# Antibody Fv mutations against a DUF721 domain protein

The target is a DUF721 domain-containing protein from a Bacteroidota bacterium. Its site is a mostly helical surface, with a hydrophobic patch bordered by charged residues.

Target sequence: MMKRSNDRHMSEAVKEMLRNLGLEQKLLQVKLINSWEKVMGKTVANRTTDLLVSDKKLFVSLSSASLRQELFSVRNEICEKLNQEVGEDVISEVIFR

Starting Fv: VH: QVQLQQPGSELVRPGASVKLSCKASGYFVRFYYMHWVKQRPGQGLEWIGNIYFRSGDTNYNEKFKRKATLTVDTSSNTAYMELSSLTSEDSAVYFCTVQMGYYWGQGTSVTVSS VL: DVVMTQTPLSLPVSLGDQASISCRSSQSLVDSNGNTRLHWYLQKPGQSPKLLIYKVSIRDSGVPDRFSGSGSGTDFTLKISRVEAEDLGVYFCSQDLNDLGTFGGGTKLEIK

The two are predicted to dock like this:
Amino acid sequence: MMKRSNDRHMSEAVKEMLRNLGLEQKLLQVKLINSWEKVMGKTVANRTTDLLVSDKKLFVSLSSASLRQELFSVRNEICEKLNQEVGEDVISEVIFR
Amino acid sequence: QVQLQQPGSELVRPGASVKLSCKASGYFVRFYYMHWVKQRPGQGLEWIGNIYFRSGDTNYNEKFKRKATLTVDTSSNTAYMELSSLTSEDSAVYFCTVQMGYYWGQGTSVTVSS
Amino acid sequence: DVVMTQTPLSLPVSLGDQASISCRSSQSLVDSNGNTRLHWYLQKPGQSPKLLIYKVSIRDSGVPDRFSGSGSGTDFTLKISRVEAEDLGVYFCSQDLNDLGTFGGGTKLEIK
């Protein structure tokens, strides 16, 4: 059965800390994605078909090729302003596909 | 950050027209709708219409179609609203706002004085 | 076409009270992307409105967590868990689902 409650609590505390760190990163990613419309505007958001954060990259899918080309030219500013809105460096790069 | 600059006040005569400006700053202004909102003293907010900076496309509240004309100058990131045939009922504060309230100008107080 | 109805028109409170403000729309505010297009603002005397909450429940940057938004479909609520003096003013809801924007009539939060 349980040997010692302190040993069990130490292992569970380490797992909870790692889980909480992962949850914080997930929450920051959600906050960044929720900020897309505020930063880029309703019209860009309405032409956005997918947003995904993976490996500190924001992948953006757009339904308009001309809009995608225009946003590509300001992708570094987009990255900067999204991180600024969240208050953390959540992403390092914006990728358009 | 988006900043919206509006002149503080305009004094105009009945029957005249006035052209109100709203200068926007920010990297992504061309992707925004600019909205215009009327507020008479002690009253609520009344939506006038909007204009998309990138295309110049407009939508108007039917009540204001004969009163207001919205334009943009994309080279200066400035939106304009012209109010025509002014009456005392047009005396109000007029706000510009992007994305229907995500950012607001400080408003222009228009006084129509006979 | 979309009518926004706020209640109450006036909400007298004591500091530290919880406040609850209702906004109802004449039709669903869910857009084709699944976003619910309902927003909340506070306007203090002599100032422009300031965004508090967008898309029902997302607090704007710098808005204290004592403000919360909830609701779905046509019925929405703004709650203030402990009213402070800085919270006094007129609260508006708005929708931007269609090409025409509309505002609720406002709710004045004031001291009893």

Binder residues carry H: (heavy chain) or L: (light chain), and target residues have no prefix. Numbering is sequential along each chain. All structures here are predicted, and every binding outcome is inferred from them rather than measured. Each mutant is built on the best design so far and compared with it.

## H:p.Arg54Tyr, H:p.Tyr103Glu and L:p.Lys55Asn

In the starting design, H:Arg54 and L:Lys55 form salt bridges with Glu70 and Glu37 respectively, and H:Tyr103 rests against Lys38. As for these mutations, predicted binding suffers, and they are dropped.

H:Tyr54 lies against Glu70, while H:Glu103 and L:Asn55 find no steady partner. Giving up charge pairing and aromatic packing together may explain the loss.

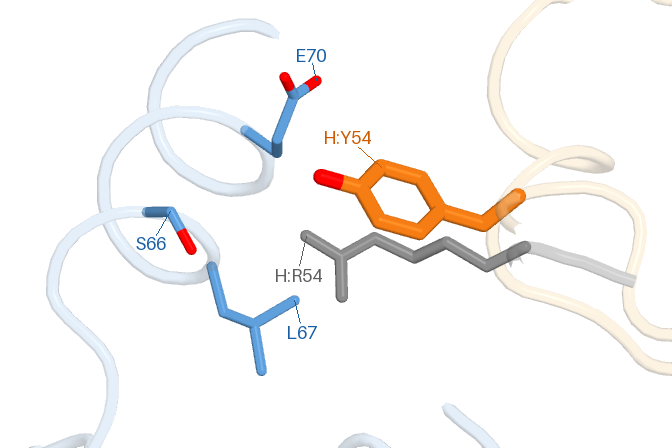
H:p.Arg54Tyr beside Ser66, Leu67 and Glu70, with the old side chain gray, the new one orange and target residues blue. In every panel, a dashed line is a polar contact in that particular model; the text follows the consensus of the predictions, so the two can differ.

## H:p.Arg54Gly and H:p.Tyr102Phe

H:Arg54 pairs with Glu70, while H:Tyr102 in CDR-H3 hydrogen-bonds to Glu37 and touches Lys38. With glycine and phenylalanine there, predicted binding improves, and both mutations are kept.

H:Gly54 gives up the salt bridge, which appears dispensable. H:Phe102 stays against Lys38, H:Tyr27 reaches Val74, and L:Ser61 gains a hydrogen bond to Glu85. These neighbouring gains may outweigh the lost polar contacts.

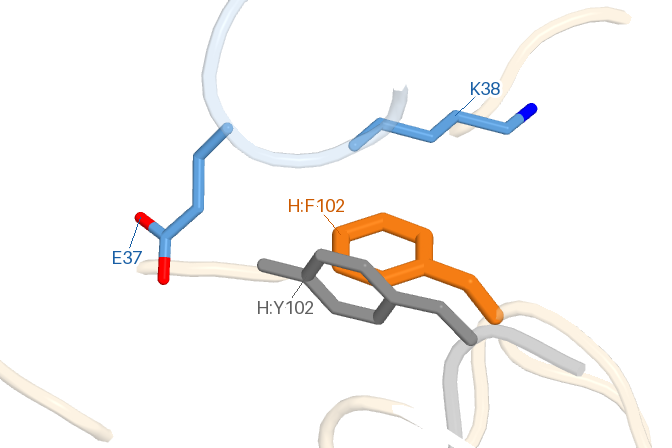
H:p.Tyr102Phe beside Glu37 and Lys38.

## H:p.Tyr52Asn and L:p.Tyr54Asp

H:Tyr52 in CDR-H2 leans on Thr43, and the framework residue L:Tyr54 hydrogen-bonds to the Asn34 backbone. If the binder takes on these smaller polar residues, its engagement with the target is predicted to stay about the same. Neither is adopted.

H:Asn52 hydrogen-bonds to Thr43, perhaps offsetting the contact that L:Asp54 loses.

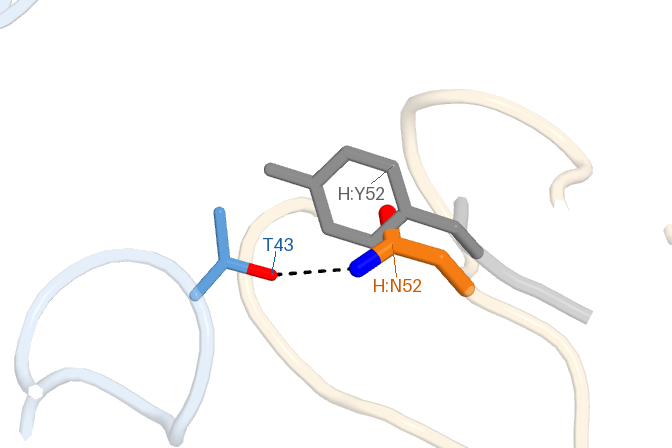
H:p.Tyr52Asn beside Thr43.

## H:p.Tyr32Phe, L:p.Asp31Asn and L:p.Asp99Glu

H:Tyr32 in CDR-H1 covers Val39, Met40 and Gly41 and hydrogen-bonds to the Val39 backbone. L:Asp99 pairs with Lys42, and L:Asp31 has no steady contact. Modelled binding after these conservative mutations deteriorates sharply, and they are discarded.

H:Phe32 still touches Met40 and Gly41 but has no hydroxyl for the backbone bond, and L:Glu99 loses the salt bridge. Nearby CDR-H1 packing also thins. Either polar loss could be responsible.

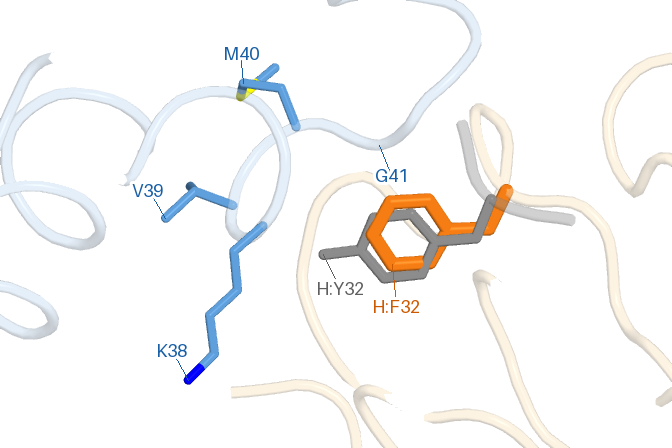
H:p.Tyr32Phe beside Lys38, Val39, Met40 and Gly41.

## H:p.Tyr27Arg and H:p.Phe102Tyr

H:Tyr27 in CDR-H1 lies across Val74 and Glu77, and H:Phe102 meets Lys38. For binding to the target, this pair of mutations is predicted to be detrimental, and it is dropped.

H:Arg27 forms a salt bridge with Glu77 but leaves Val74. H:Tyr102 touches Glu37 and Lys38, and the bond from L:Ser61 to Glu85 disappears. The new charge pair probably does not repay these losses.

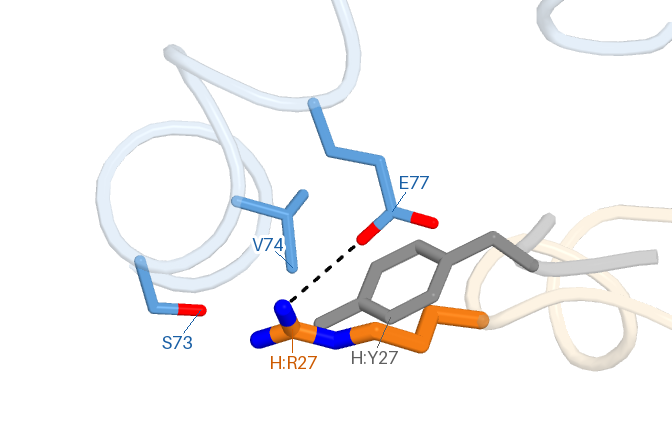
H:p.Tyr27Arg beside Ser73, Val74 and Glu77.

## H:p.Phe28Tyr and H:p.Phe31Tyr

Both CDR-H1 rings gain a hydroxyl. H:Phe28 sits among Val39, Met40, Val74, Glu77, Ile78 and Lys81, while H:Phe31 contacts Met40, Val44, Glu70 and Leu71. The takeaway is that predicted binding deteriorates greatly, so both phenylalanines stay.

The mutant cannot be placed reliably on the target, leaving its contacts unknown. Burying hydroxyls in a largely hydrophobic patch is plausibly costly, though the two positions cannot be judged separately.

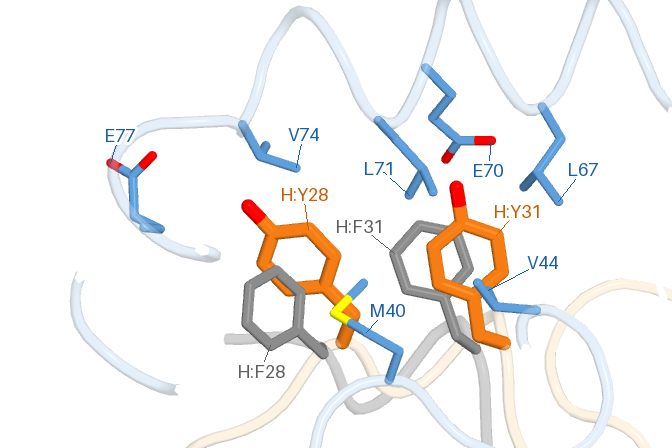
H:p.Phe28Tyr and H:p.Phe31Tyr, laid onto the earlier design's pose, near Met40, Val44, Leu71 and Val74.

## H:p.Phe28Leu and L:p.Asn98Asp

H:Phe28 fills the patch around Val39, Met40 and Ile78, whereas L:Asn98 in CDR-L3 only grazes Lys42. On the matter of these mutations, computed binding suffers heavily, and the mutant is set aside.

H:Leu28 retains only Met40 and Glu77, and H:Tyr27 loses Val74 and Glu77. L:Asp98 still grazes Lys42. The likelier cause is leucine, which is hydrophobic but covers less surface than a ring.

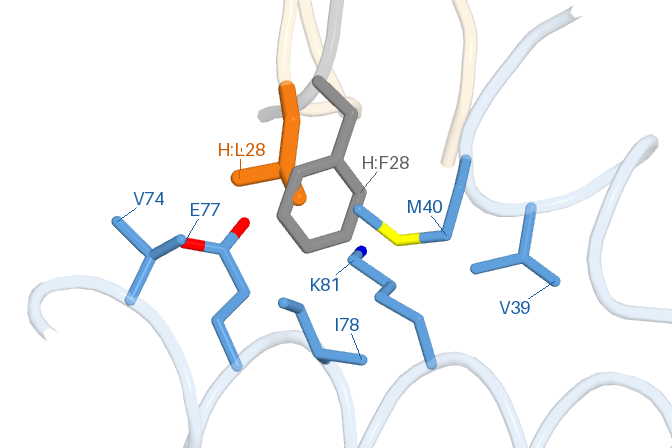
H:p.Phe28Leu among Val39, Met40, Val74, Glu77, Ile78 and Lys81.

## H:p.Tyr52Phe, H:p.Met100Ala and L:p.Asn98Asp

H:Tyr52 rests on Thr43, H:Met100 in CDR-H3 has no steady target contact, and L:Asn98 brushes Lys42. With these mutations, predicted binding improves, and all three are carried forward.

H:Phe52 still rests on Thr43, and neither H:Ala100 nor L:Asp98 holds a contact, so the contacts do not explain the gain. The presence of L:Asp98 here does suggest that H:Leu28 causes the previous mutant's loss.

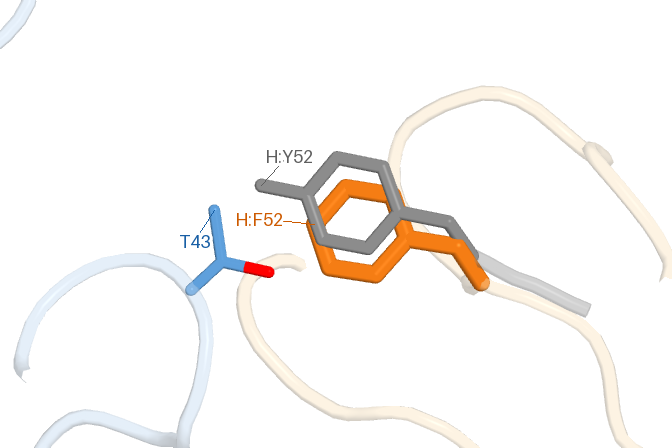
H:p.Tyr52Phe beside Thr43.

## H:p.Phe52Ala and H:p.Gln99Asp

H:Phe52 touches Thr43, and H:Gln99 in CDR-H3 lies against Gly41. If the binder takes on both mutations, its engagement with the target is expected to be enhanced. This mutant becomes the best design so far.

H:Asp99 contacts Lys42 and hydrogen-bonds to its backbone, a role that suits a carboxylate. H:Ala52 leaves Thr43, while H:Phe31 now meets that residue and forms backbone hydrogen bonds with it. The shorter side chains may let CDR-H1 settle closer.

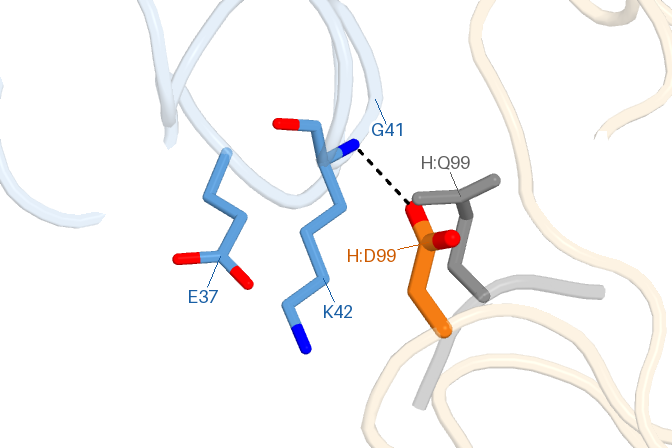
H:p.Gln99Asp beside Glu37, Gly41 and Lys42.

## H:p.Phe28Ala, H:p.Tyr33Met and L:p.Lys55Tyr

H:Phe28 now contacts Val39, Met40, Ile78 and Lys81. H:Tyr33 leans on Lys42, and L:Lys55 in CDR-L2 just reaches Glu37. Predicted binding after these mutations deteriorates markedly, and none is kept.

The binder shifts on the target. H:Ala28 only skims Met40, H:Met33 has no steady contact, and L:Ser61 loses Glu85. L:Tyr55 gains a hydrogen bond to Glu37, probably too little to compensate for vacating the hydrophobic patch.

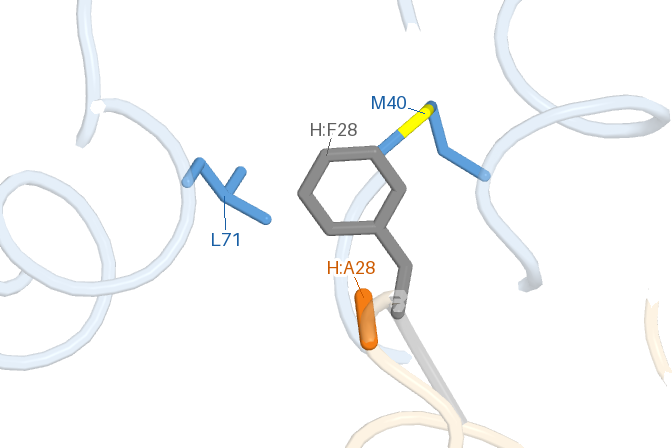
H:p.Phe28Ala near Met40 and Leu71, with the old binder laid onto the new pose.

## H:p.Phe28Val, H:p.Phe102Leu and L:p.Arg37Lys

H:Phe28 occupies the hydrophobic patch, H:Phe102 lies along Glu37 and Lys38, and L:Arg37 in CDR-L1 forms a salt bridge with Glu37. For modelled binding, shrinking all three is strongly detrimental, and the mutant is discarded.

No dependable pose emerges, so new contacts cannot be read. The result fits a need for H:Phe28, although the other mutations may contribute.

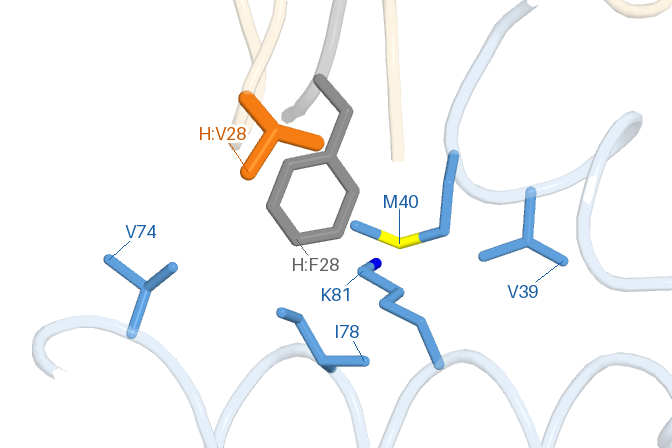
H:p.Phe28Val among Val39, Met40, Val74, Ile78 and Lys81.

## H:p.Tyr33Gln, H:p.Ala52Phe and L:p.Leu29Val

H:Tyr33 in CDR-H1 rests against Lys42, while H:Ala52 and L:Leu29 make no lasting target contact. The takeaway for this mutant is that predicted binding holds roughly steady, and the best design so far is unchanged.

H:Gln33 only brushes Lys42, but H:Phe52 now lies against that lysine. One ring may be standing in for the other.

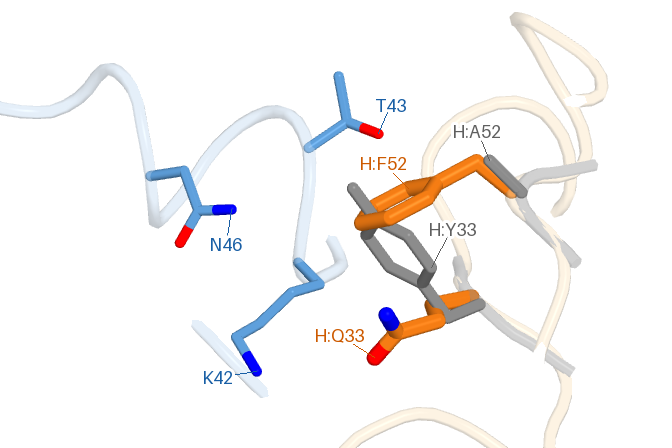
H:p.Tyr33Gln and H:p.Ala52Phe beside Lys42, Thr43 and Asn46.

## H:p.Tyr33Ala and H:p.Asp99Gln

H:Tyr33 and H:Asp99 both touch Lys42, and the aspartate also bonds to its backbone. As for replacing them with alanine and glutamine, predicted binding suffers, and both mutations are dropped.

H:Ala33 loses contact, and H:Gln99 bonds to the backbone of Glu37 and Lys38 instead. H:Phe31 loses its hold on Thr43 even though H:Ala52 remains, which suggests that H:Asp99 helps support that arrangement.

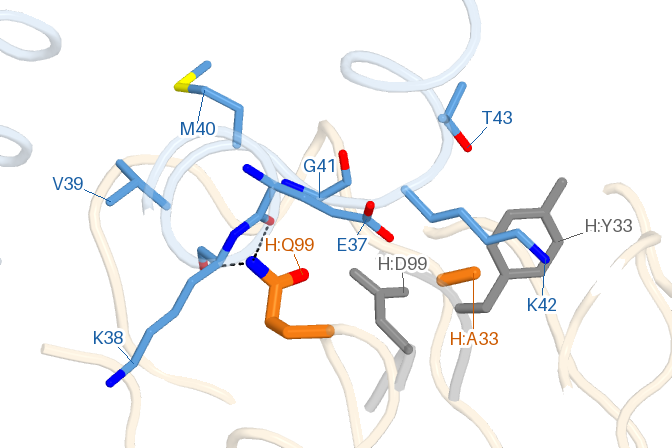
H:p.Asp99Gln and H:p.Tyr33Ala beside the stretch from Glu37 to Thr43.

## H:p.Phe102Glu and L:p.Ser61His

H:Phe102 covers Glu37 and Lys38, and L:Ser61 in CDR-L2 hydrogen-bonds to Glu85. With these mutations, computed binding weakens greatly, and neither is retained.

The pose moves, H:Glu102 pairs with Lys42, and L:His61 has no steady partner. H:Arg30 loses its salt bridge to Glu70, and H:Phe31 its bond to the Thr43 backbone. A carboxylate placed near Glu37 may be repelled, unsettling the wider interface.

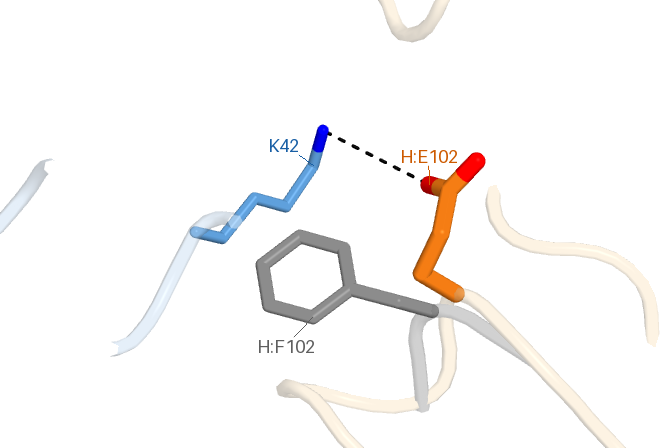
H:p.Phe102Glu beside Lys42, with the old binder laid onto the new pose.

## H:p.Phe28Leu, H:p.Tyr32Leu and L:p.Asn33Gly

H:Phe28 sits in the hydrophobic patch, while H:Tyr32 covers Met40 and Gly41 and bonds to the backbone of Lys38 and Val39. L:Asn33 grazes Ala45 and Asn46. If the binder takes on these mutations, its engagement is predicted to be impaired, so they are left out.

H:Leu28 keeps only Met40, H:Leu32 scarcely reaches Gly41, and L:Gly33 has no steady contact. The leucines likely cannot replace the broad rings or the tyrosine hydroxyl.

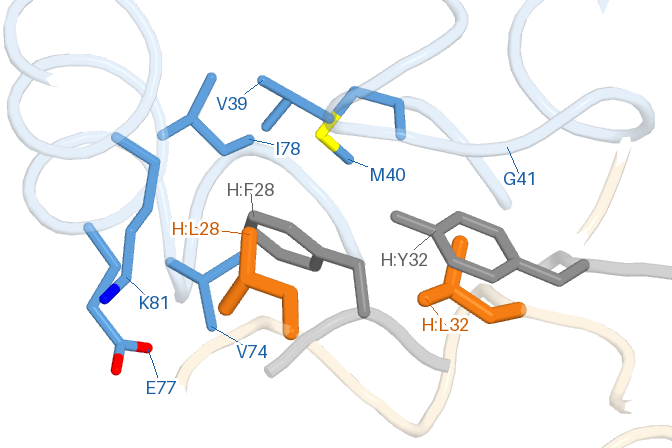
H:p.Phe28Leu and H:p.Tyr32Leu near Val39, Met40, Gly41, Ile78 and Lys81.

## The resulting design

The overall best design carries H:p.Tyr52Ala, H:p.Arg54Gly, H:p.Gln99Asp, H:p.Met100Ala, H:p.Tyr102Phe and L:p.Asn98Asp. It is predicted to bind far better than the starting Fv, with a confidently modelled interface.

Final Fv: VH: QVQLQQPGSELVRPGASVKLSCKASGYFVRFYYMHWVKQRPGQGLEWIGNIAFGSGDTNYNEKFKRKATLTVDTSSNTAYMELSSLTSEDSAVYFCTVDAGFYWGQGTSVTVSS VL: DVVMTQTPLSLPVSLGDQASISCRSSQSLVDSNGNTRLHWYLQKPGQSPKLLIYKVSIRDSGVPDRFSGSGSGTDFTLKISRVEAEDLGVYFCSQDLDDLGTFGGGTKLEIK

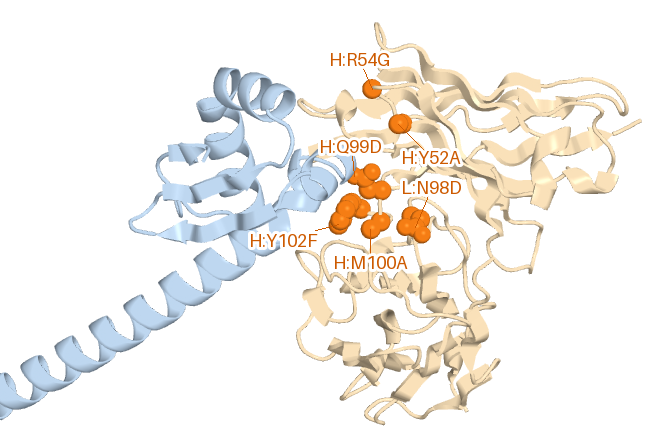
The final complex, with the target pale blue, the binder pale orange and side chains that differ from the start as orange spheres.

## What the target wants from a binder

The predictions favor an aromatic CDR-H1 over the hydrophobic patch. H:Phe28, against Val39, Met40 and Ile78, has the strongest support: every mutant replacing it fares worse, though each carries other mutations. Beside it, H:Phe31 covers Val44, Leu67 and Leu71, H:Tyr27 covers Val74, and H:Tyr32 offers a hydroxyl to the target backbone.

In CDR-H3, they favor phenylalanine at H:102 along Glu37 and Lys38, and a short hydrogen-bond acceptor, H:Asp99, at the Lys42 backbone. The light chain supplies polar partners: L:Arg37 for Glu37, L:Asp60 for Lys38, L:Asp96 and L:Asp99 for Lys42, and L:Ser61 for Glu85. CDR-H2 appears more permissive and accepts small residues at H:52 and H:54.

The predictions argue against shrinking H:Phe28, adding hydroxyls within the hydrophobic patch, removing the H:Tyr32 hydroxyl, and trading interface rings for charged side chains, even where a new salt bridge forms.